Engineer: The target is Acetyltransferase, ribosomal protein N-acetylase.

Target sequence: MDLRLKLLSPDQVGENYVKWMNDPEVTRYLESRFRPYTKQDLVDFVRSVSSSGRDFLFGIFDGDVHIGNIKIGSVDWKHRYGDLGLVIGLKEYWGRGIATEAIRFCCSYAHRELGLRKLFAGIYDGNTGSLKAFLKAGFRQVGVLQEHRLLDGVYVDEVLVEKLLARL

Starting minibinder sequence: IKLDRGDGKQKYDVHVAKSLLKGMGEVGFSSENEKKMKELLKKLEDPNLSKEERKKLTEELEEAAKKYMEEYIKYYQ

Structure prediction before any mutation:
């Protein structure tokens, strides 16, 4: 595999991204699961985050194949932290440690290129793959927001994780 | 995993520069490199730039952005 991260631009919204955003198995633990998305919805989203000044949305590519996204988002330039969210959108790429490696890359990027001191993430309880990837990447669980997310007709907890980044 | 800026380098550098200017402007941090980045971004809006002119301006923007980030971090130590 020849994995690369590219800052995603609106013209890179292709069929893979549209398909996985509308696949309930892929979006099960994502906030996007509550409605379908057209290509234009995703183009508009990418354009919005590209201009926000607080979001760095990367497409994850294997060669020319768009397989997932990872975003350093909600950056606070005063406190120098941000959040991290990701999806591996092509199921054949699951279980290969790609999430862990993308998270590790974004930690290094956030520290060295953006000067951030910390990244954090919220993970639906039951999303054990994501939690494992963050823990392997050096994040630590720091809390639980009880009954925080509606999932399959019930409210489930959200696990909070964070990682202090190396000082410059 | 590697960062790929190659075929989108101008877009990458512009995105990073605009994000830094917006974020650091919100906290009131100003410098000579901030002014240089704004000037370079304006020049890069010219549709008549040659490929070589775009490359030169993009390289200058990247350098100014690196210096602006370094100044910002040093200021808050």

Analyst: All structures and binding effects here are computed, and only experiments could confirm them.

Engineer: The first step is L20A. Binder Leu20, in helix 1, rests against target Trp77. How does alanine fare?

Analyst: Predicted binding is reduced, so the starting design remains the current lead. The variant has no reliable placement on the target, which leaves its contacts unknown. Alanine may simply offer too little hydrophobic bulk here.

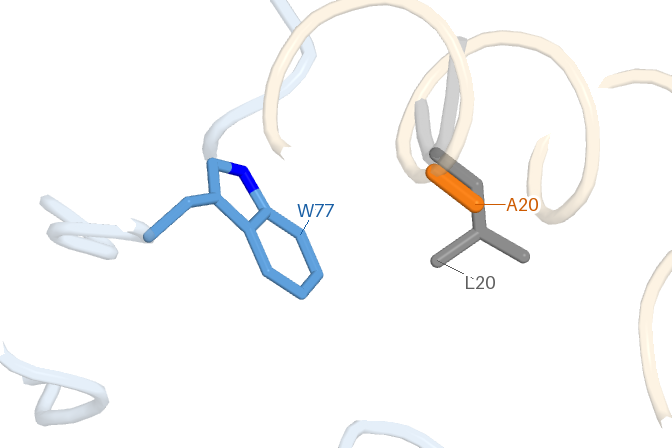
L20A beside target Trp77, with the old side chain in gray, the new one in orange and the target in blue. The close-ups each come from a single predicted structure, whose polar contacts are dashed; only those that persist from model to model count as bonds in the text.

Engineer: What about K11W? Binder Lys11, also in helix 1, forms a salt bridge with target Asp11.

Analyst: It is predicted to boost binding and becomes the current lead. Trp11 gives up the salt bridge and lies against target Leu8, Ser9, Pro10 and Ser50. Covering that patch with a broad ring is probably worth more than a charge pair that competes with water.

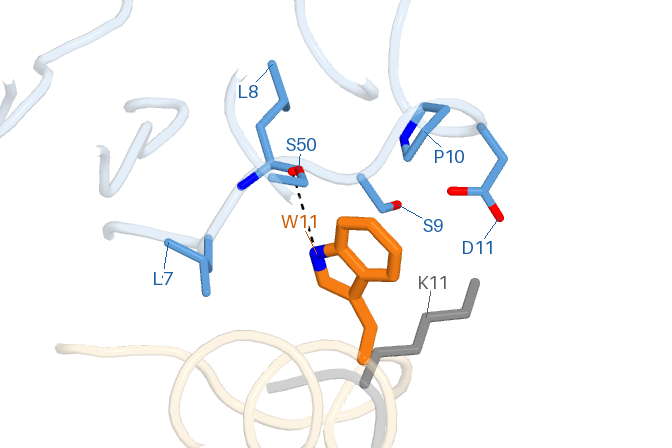
K11W with target Leu7, Leu8, Ser9, Pro10, Asp11 and Ser50.

Engineer: Arg5, in the binder's opening loop, has no lasting contact with the target. What does R5S do?

Analyst: It comes out behind the current lead and is dropped. Ser5 makes no lasting contact either, though binder His15 gains a hydrogen bond to the backbone of target Ser50. The contacts do not explain the loss.

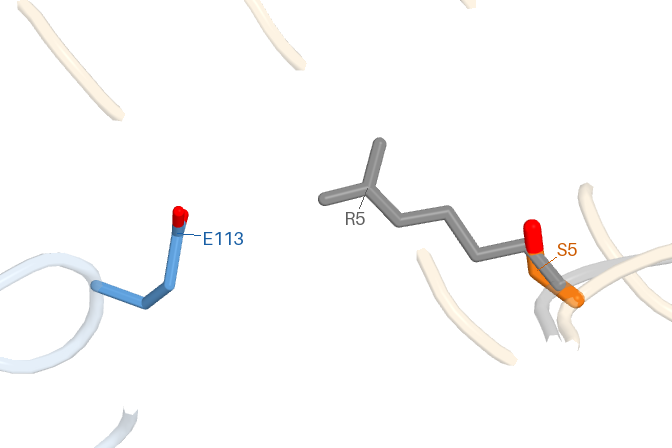
R5S with target Glu113.

Engineer: Binder Met24, in helix 1, touches target Trp77. How does M24F compare?

Analyst: Predicted binding is essentially unchanged, so methionine stays. Phe24 meets the same tryptophan, and binder His15 again picks up the bond to target Ser50. Either hydrophobic side chain seems adequate, with no evident advantage in pairing aromatic rings.

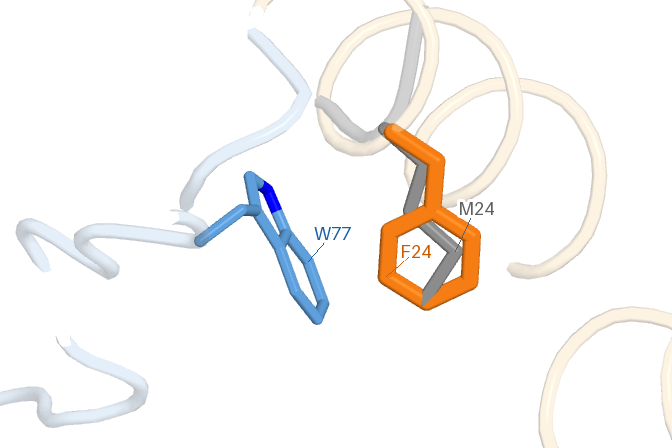
M24F beside target Trp77.

Engineer: In the opening loop, binder Ile1 nestles against target Leu3, Leu5, Ala102 and Phe105. What happens with I1Y?

Analyst: This substitution is predicted to diminish binding, and isoleucine is kept. Of those partners, Tyr1 retains only Leu5 and Phe105. Binder Lys2 also loses its backbone hydrogen bond with target Leu3, although binder His15 gains the bond to target Ser50. The long, flat ring probably fits this nonpolar patch poorly and disturbs the neighboring backbone pairing.

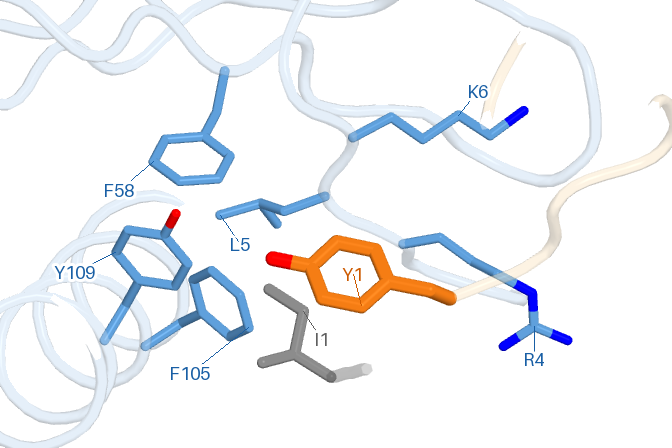
I1Y, with the old binder overlaid on the new pose, near target Leu5, Phe58, Phe105 and Tyr109.

Engineer: Back at binder position 11, tryptophan covers target Leu8, Ser9, Pro10 and Ser50. What about W11M?

Analyst: Predicted binding is reduced, so Trp11 stays. Met11 finds no stable partner on the target, while binder Met69 adds contacts with target Glu113 and Gly115. Together with the lysine result, this suggests that the patch favors a broad, rigid ring over a slender, flexible chain, even a hydrophobic one.

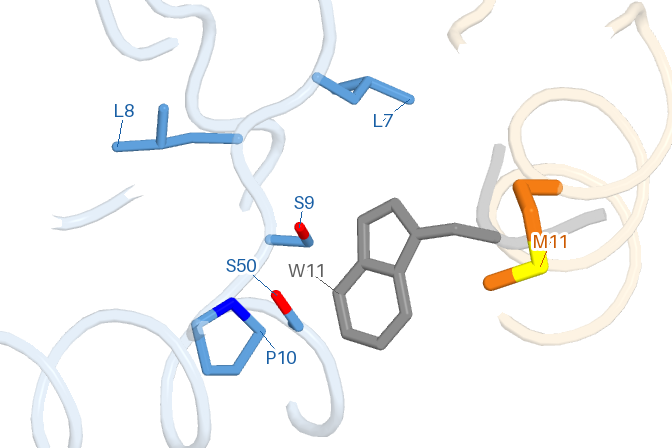
W11M with target Leu7, Leu8, Ser9, Pro10 and Ser50.

Engineer: Binder Ser19, in helix 1, sits against target Gly53 and Phe56. How does S19M do?

Analyst: It comes out about level in the prediction and is not adopted. Met19 keeps those partners and also reaches target Ser50, Ser51 and Asp55, while binder Lys22 gains contact with Ser51. However, binder Trp11 loses target Pro10 and Ser50, and binder His15 loses target Leu7. The gains and losses plausibly cancel.

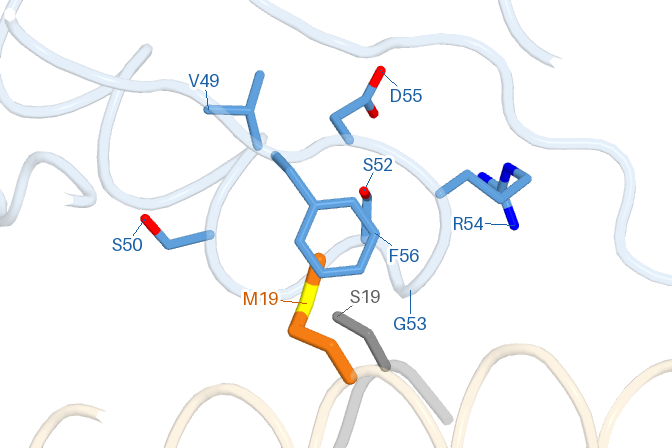
S19M with target Ser50, Gly53, Asp55, Phe56 and their neighbors.

Engineer: L20I changes the branching of the binder leucine that meets target Trp77. What is the result?

Analyst: There is no real change in predicted binding, and Leu20 remains. Ile20 only grazes Trp77, and binder Ile73 loses contact with target Gly115. Since isoleucine is tolerated and alanine falls behind, hydrophobic bulk may matter more here than close contact with the tryptophan.

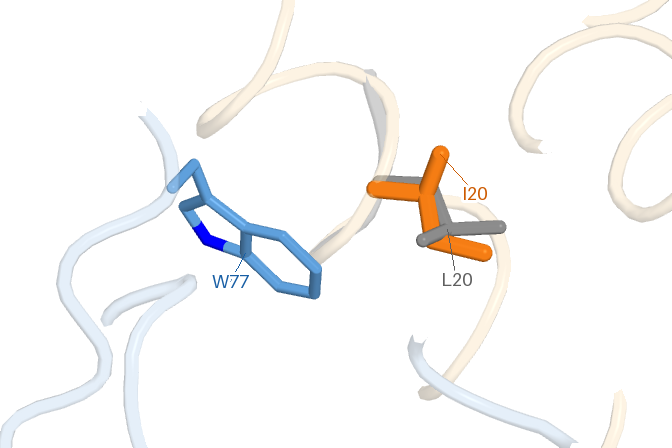
L20I beside target Trp77.

Engineer: And S19V, at the binder serine touching target Gly53 and Phe56?

Analyst: Predicted binding is about the same, so Ser19 stays. Val19 touches the same residues, while binder Trp11 loses target Ser50. With serine, methionine and valine performing alike, this position appears fairly indifferent to size and polarity.

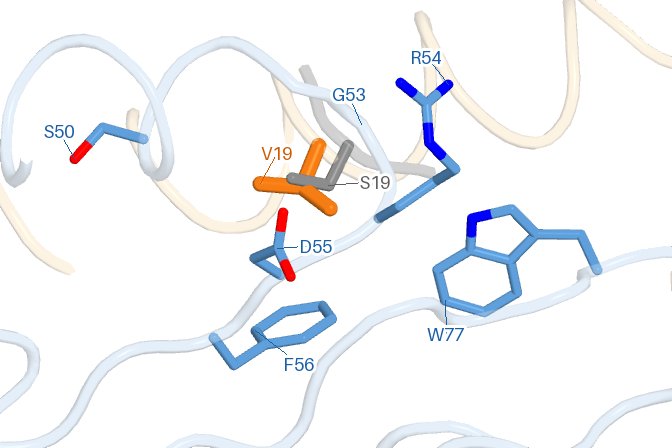
S19V with target Ser50, Gly53, Arg54, Asp55, Phe56 and Trp77.

Engineer: R5E reverses the charge of binder Arg5, the loop residue without a regular target partner. How does that go?

Analyst: It is predicted to diminish binding, and arginine is retained. Glu5 also lacks a regular partner, and binder His15 gains the backbone bond to target Ser50, so the contacts again give no explanation. Both replacements remove a positive charge, so arginine might offer a longer-range attraction, perhaps to target Glu113, or help shape the loop.

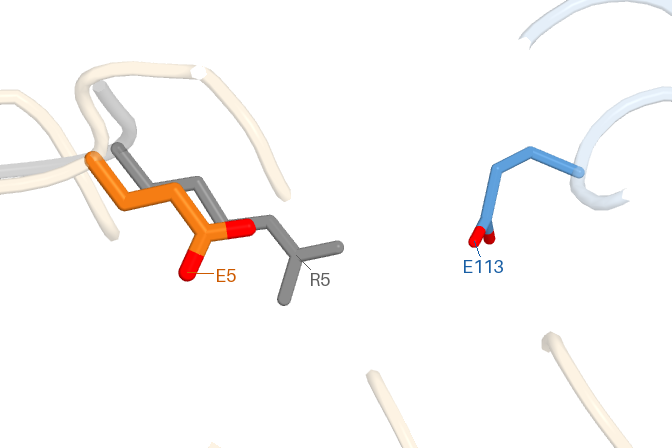
R5E with target Glu113.

Engineer: Binder Lys22, in helix 1, lies along target Ser52 and Gly53. What does K22L do?

Analyst: It leaves predicted binding roughly unchanged, and the current lead stands. Leu22 touches only Gly53. Neither the positive charge nor the Ser52 contact seems decisive.

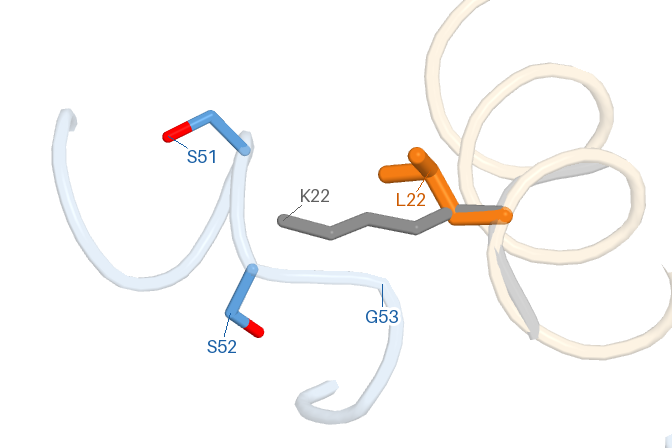
K22L with target Ser51, Ser52 and Gly53.

Engineer: In helix 3, binder Met69 leans on target Leu114. What about M69L?

Analyst: Predicted binding is improved, making K11W+M69L the current lead. Leu69 still meets Leu114, while binder Tyr72 loses target Arg80 and binder Ile73 loses target Gly115. The contacts alone do not account for the gain. Leucine is less flexible than methionine and suits a helix, so it may make the same hydrophobic contact at a lower cost in mobility.

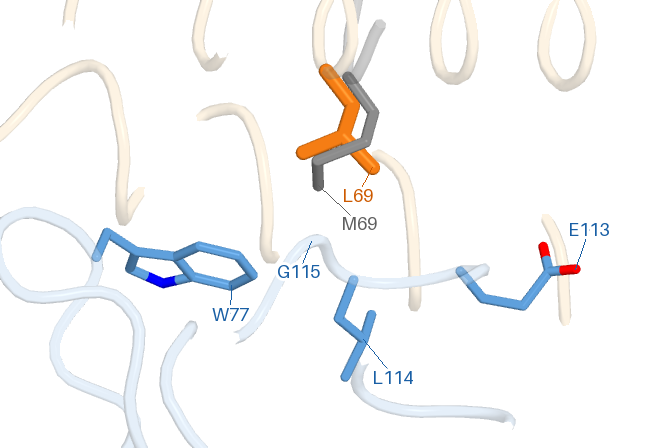
M69L with target Trp77, Glu113, Leu114 and Gly115.

Engineer: Binder Asp13, in helix 1, makes no sustained contact with the target. How does D13V fare?

Analyst: It comes out ahead in the prediction and joins the current lead. Val13 makes no sustained contact either. Binder His15 moves its hydrogen bond from the backbone of target Asp55 to that of Ser50, and binder Trp11 loses packing against target Leu7 and Leu8. These shifts offer no clear explanation. The effect may be indirect, through the binder's charge or the way its helix sits.

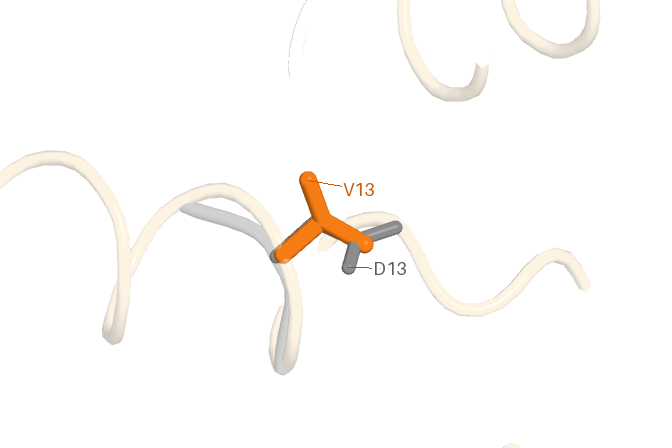
D13V, with no target residue close enough to be drawn.

Engineer: The binder's own Leu3, in the opening loop, fits against target Phe58, Phe105 and Tyr109. What happens with L3V?

Analyst: Predicted binding is sharply reduced, so leucine stays. Val3 keeps Phe105 and Tyr109 but no longer reaches Phe58. Binder Lys2 loses its backbone bond with target Leu3, while binder His15 regains the bond to target Asp55. Valine is probably too short to fill this aromatic pocket while keeping the loop paired with the target's strand.

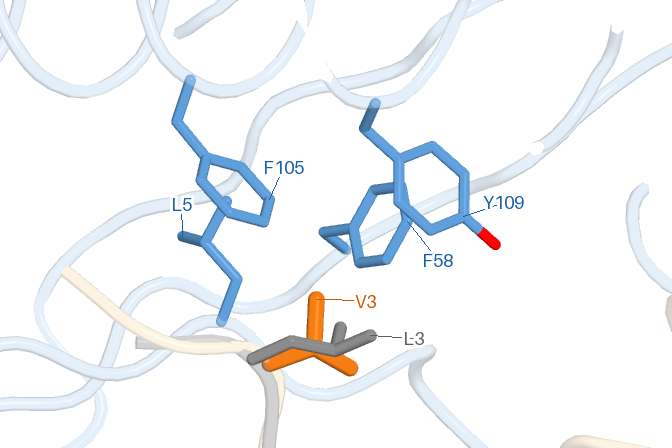
L3V with target Leu5, Phe58, Phe105 and Tyr109.

Engineer: Binder Tyr12, in helix 1, touches target Leu7 and Tyr109 and hydrogen-bonds to the latter. What does Y12M do?

Analyst: That step comes out behind in the prediction and is discarded. Met12 keeps only Leu7. Binder Trp11 also loses a hydrogen bond to the Leu7 backbone, though binder His15 regains its bond to target Asp55. Tyrosine likely suits this spot because it offers target Tyr109 both a ring and a hydroxyl, and methionine has neither.

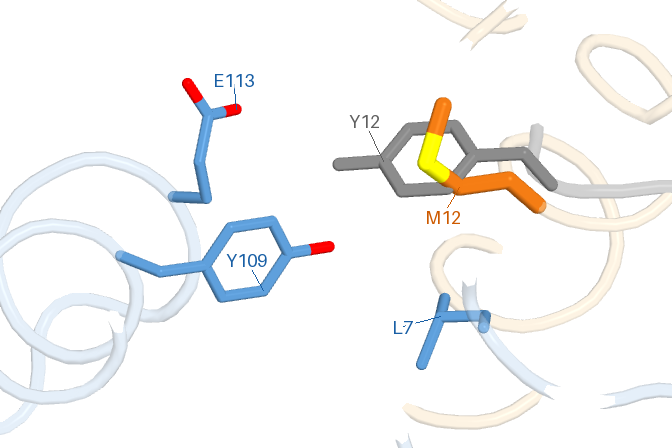
Y12M with target Leu7, Tyr109 and Glu113.

Engineer: L69R puts a charge where binder Leu69 meets target Leu114. How does it compare?

Analyst: It is predicted to diminish binding, so Leu69 is kept. Arg69 leaves Leu114, touches target Glu113 and hydrogen-bonds to the backbone of target Arg112. Elsewhere, binder Val27 gains target Trp77, binder Tyr72 regains target Arg80, and binder Ile73 trades Arg80 for target Gly115. Methionine and leucine both reach Leu114, and the new contacts apparently cannot replace that hydrophobic one.

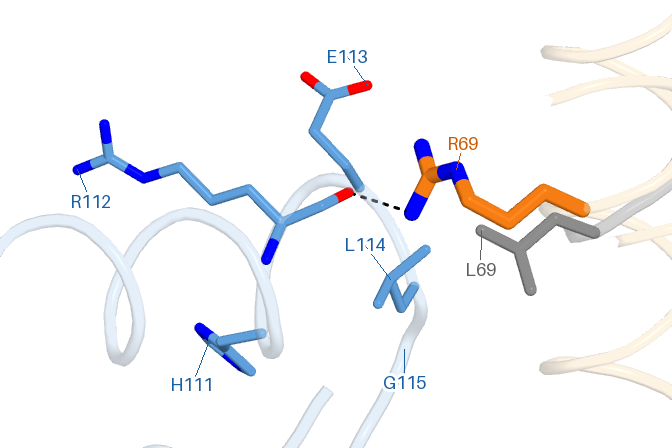
L69R with target His111, Arg112, Glu113, Leu114 and Gly115.

Engineer: In the current lead, binder Lys22 hydrogen-bonds to the backbone of target Ser51, besides touching Ser52 and Gly53. What does K22L do in this setting?

Analyst: Predicted binding is again about unchanged, and lysine stays. Leu22 keeps only Gly53. The lost hydrogen bond seems to contribute little, perhaps because water can take its place.

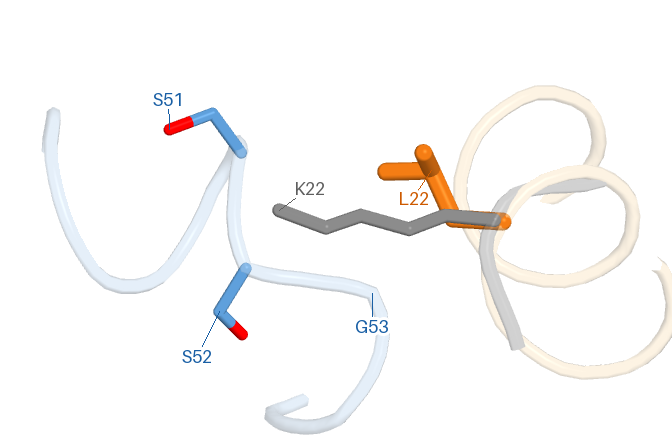
K22L beside target Ser51, Ser52 and Gly53.

Engineer: Which design is best overall?

Analyst: The one carrying K11W+D13V+M69L. It comes out far ahead of the start in the prediction, and its interface is modelled with confidence.

Final sequence: IKLDRGDGKQWYVVHVAKSLLKGMGEVGFSSENEKKMKELLKKLEDPNLSKEERKKLTEELEEAAKKYLEEYIKYYQ

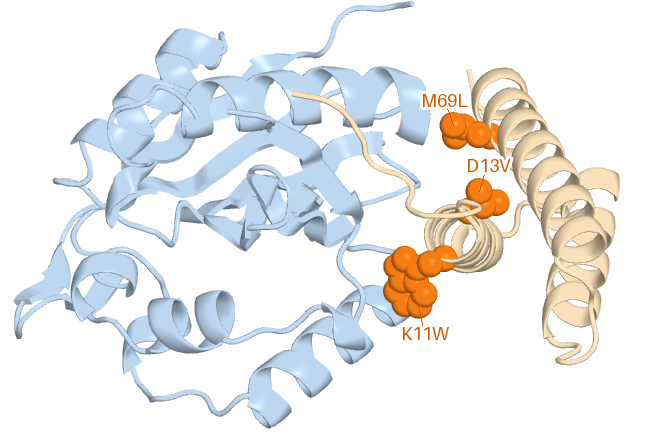
The whole final complex, with the target in pale blue, the binder in pale orange and the side chains of K11W+D13V+M69L as orange spheres.

Engineer: So what does this target want from a binder?

Analyst: The predictions favor an opening loop whose backbone, at binder Lys2 and Asp4, pairs with the target strand at Leu3 and Leu5. Beside it, they favor well-fitted aliphatic side chains: binder Ile1 against the nonpolar patch around target Phe105, and especially binder Leu3, reaching target Phe58, Phe105 and Tyr109.

In binder helix 1, they favor a broad tryptophan ring at 11, over target Ser9, Pro10 and Ser50, and a tyrosine at 12 that bonds to target Tyr109. Position 20, near target Trp77, does best with hydrophobic bulk, either leucine or isoleucine. In helix 3, leucine is the preferred residue at 69, against target Leu114. Binder Arg5 and Val13 are also favored, for reasons that direct contacts do not reveal, while positions 19, 22 and 24 tolerate the alternatives tried.

The predictions argue against shortening binder Leu3 or Leu20, placing tyrosine at 1, giving up the rings at 11 and 12, replacing Arg5 with serine or glutamate, or putting arginine at 69.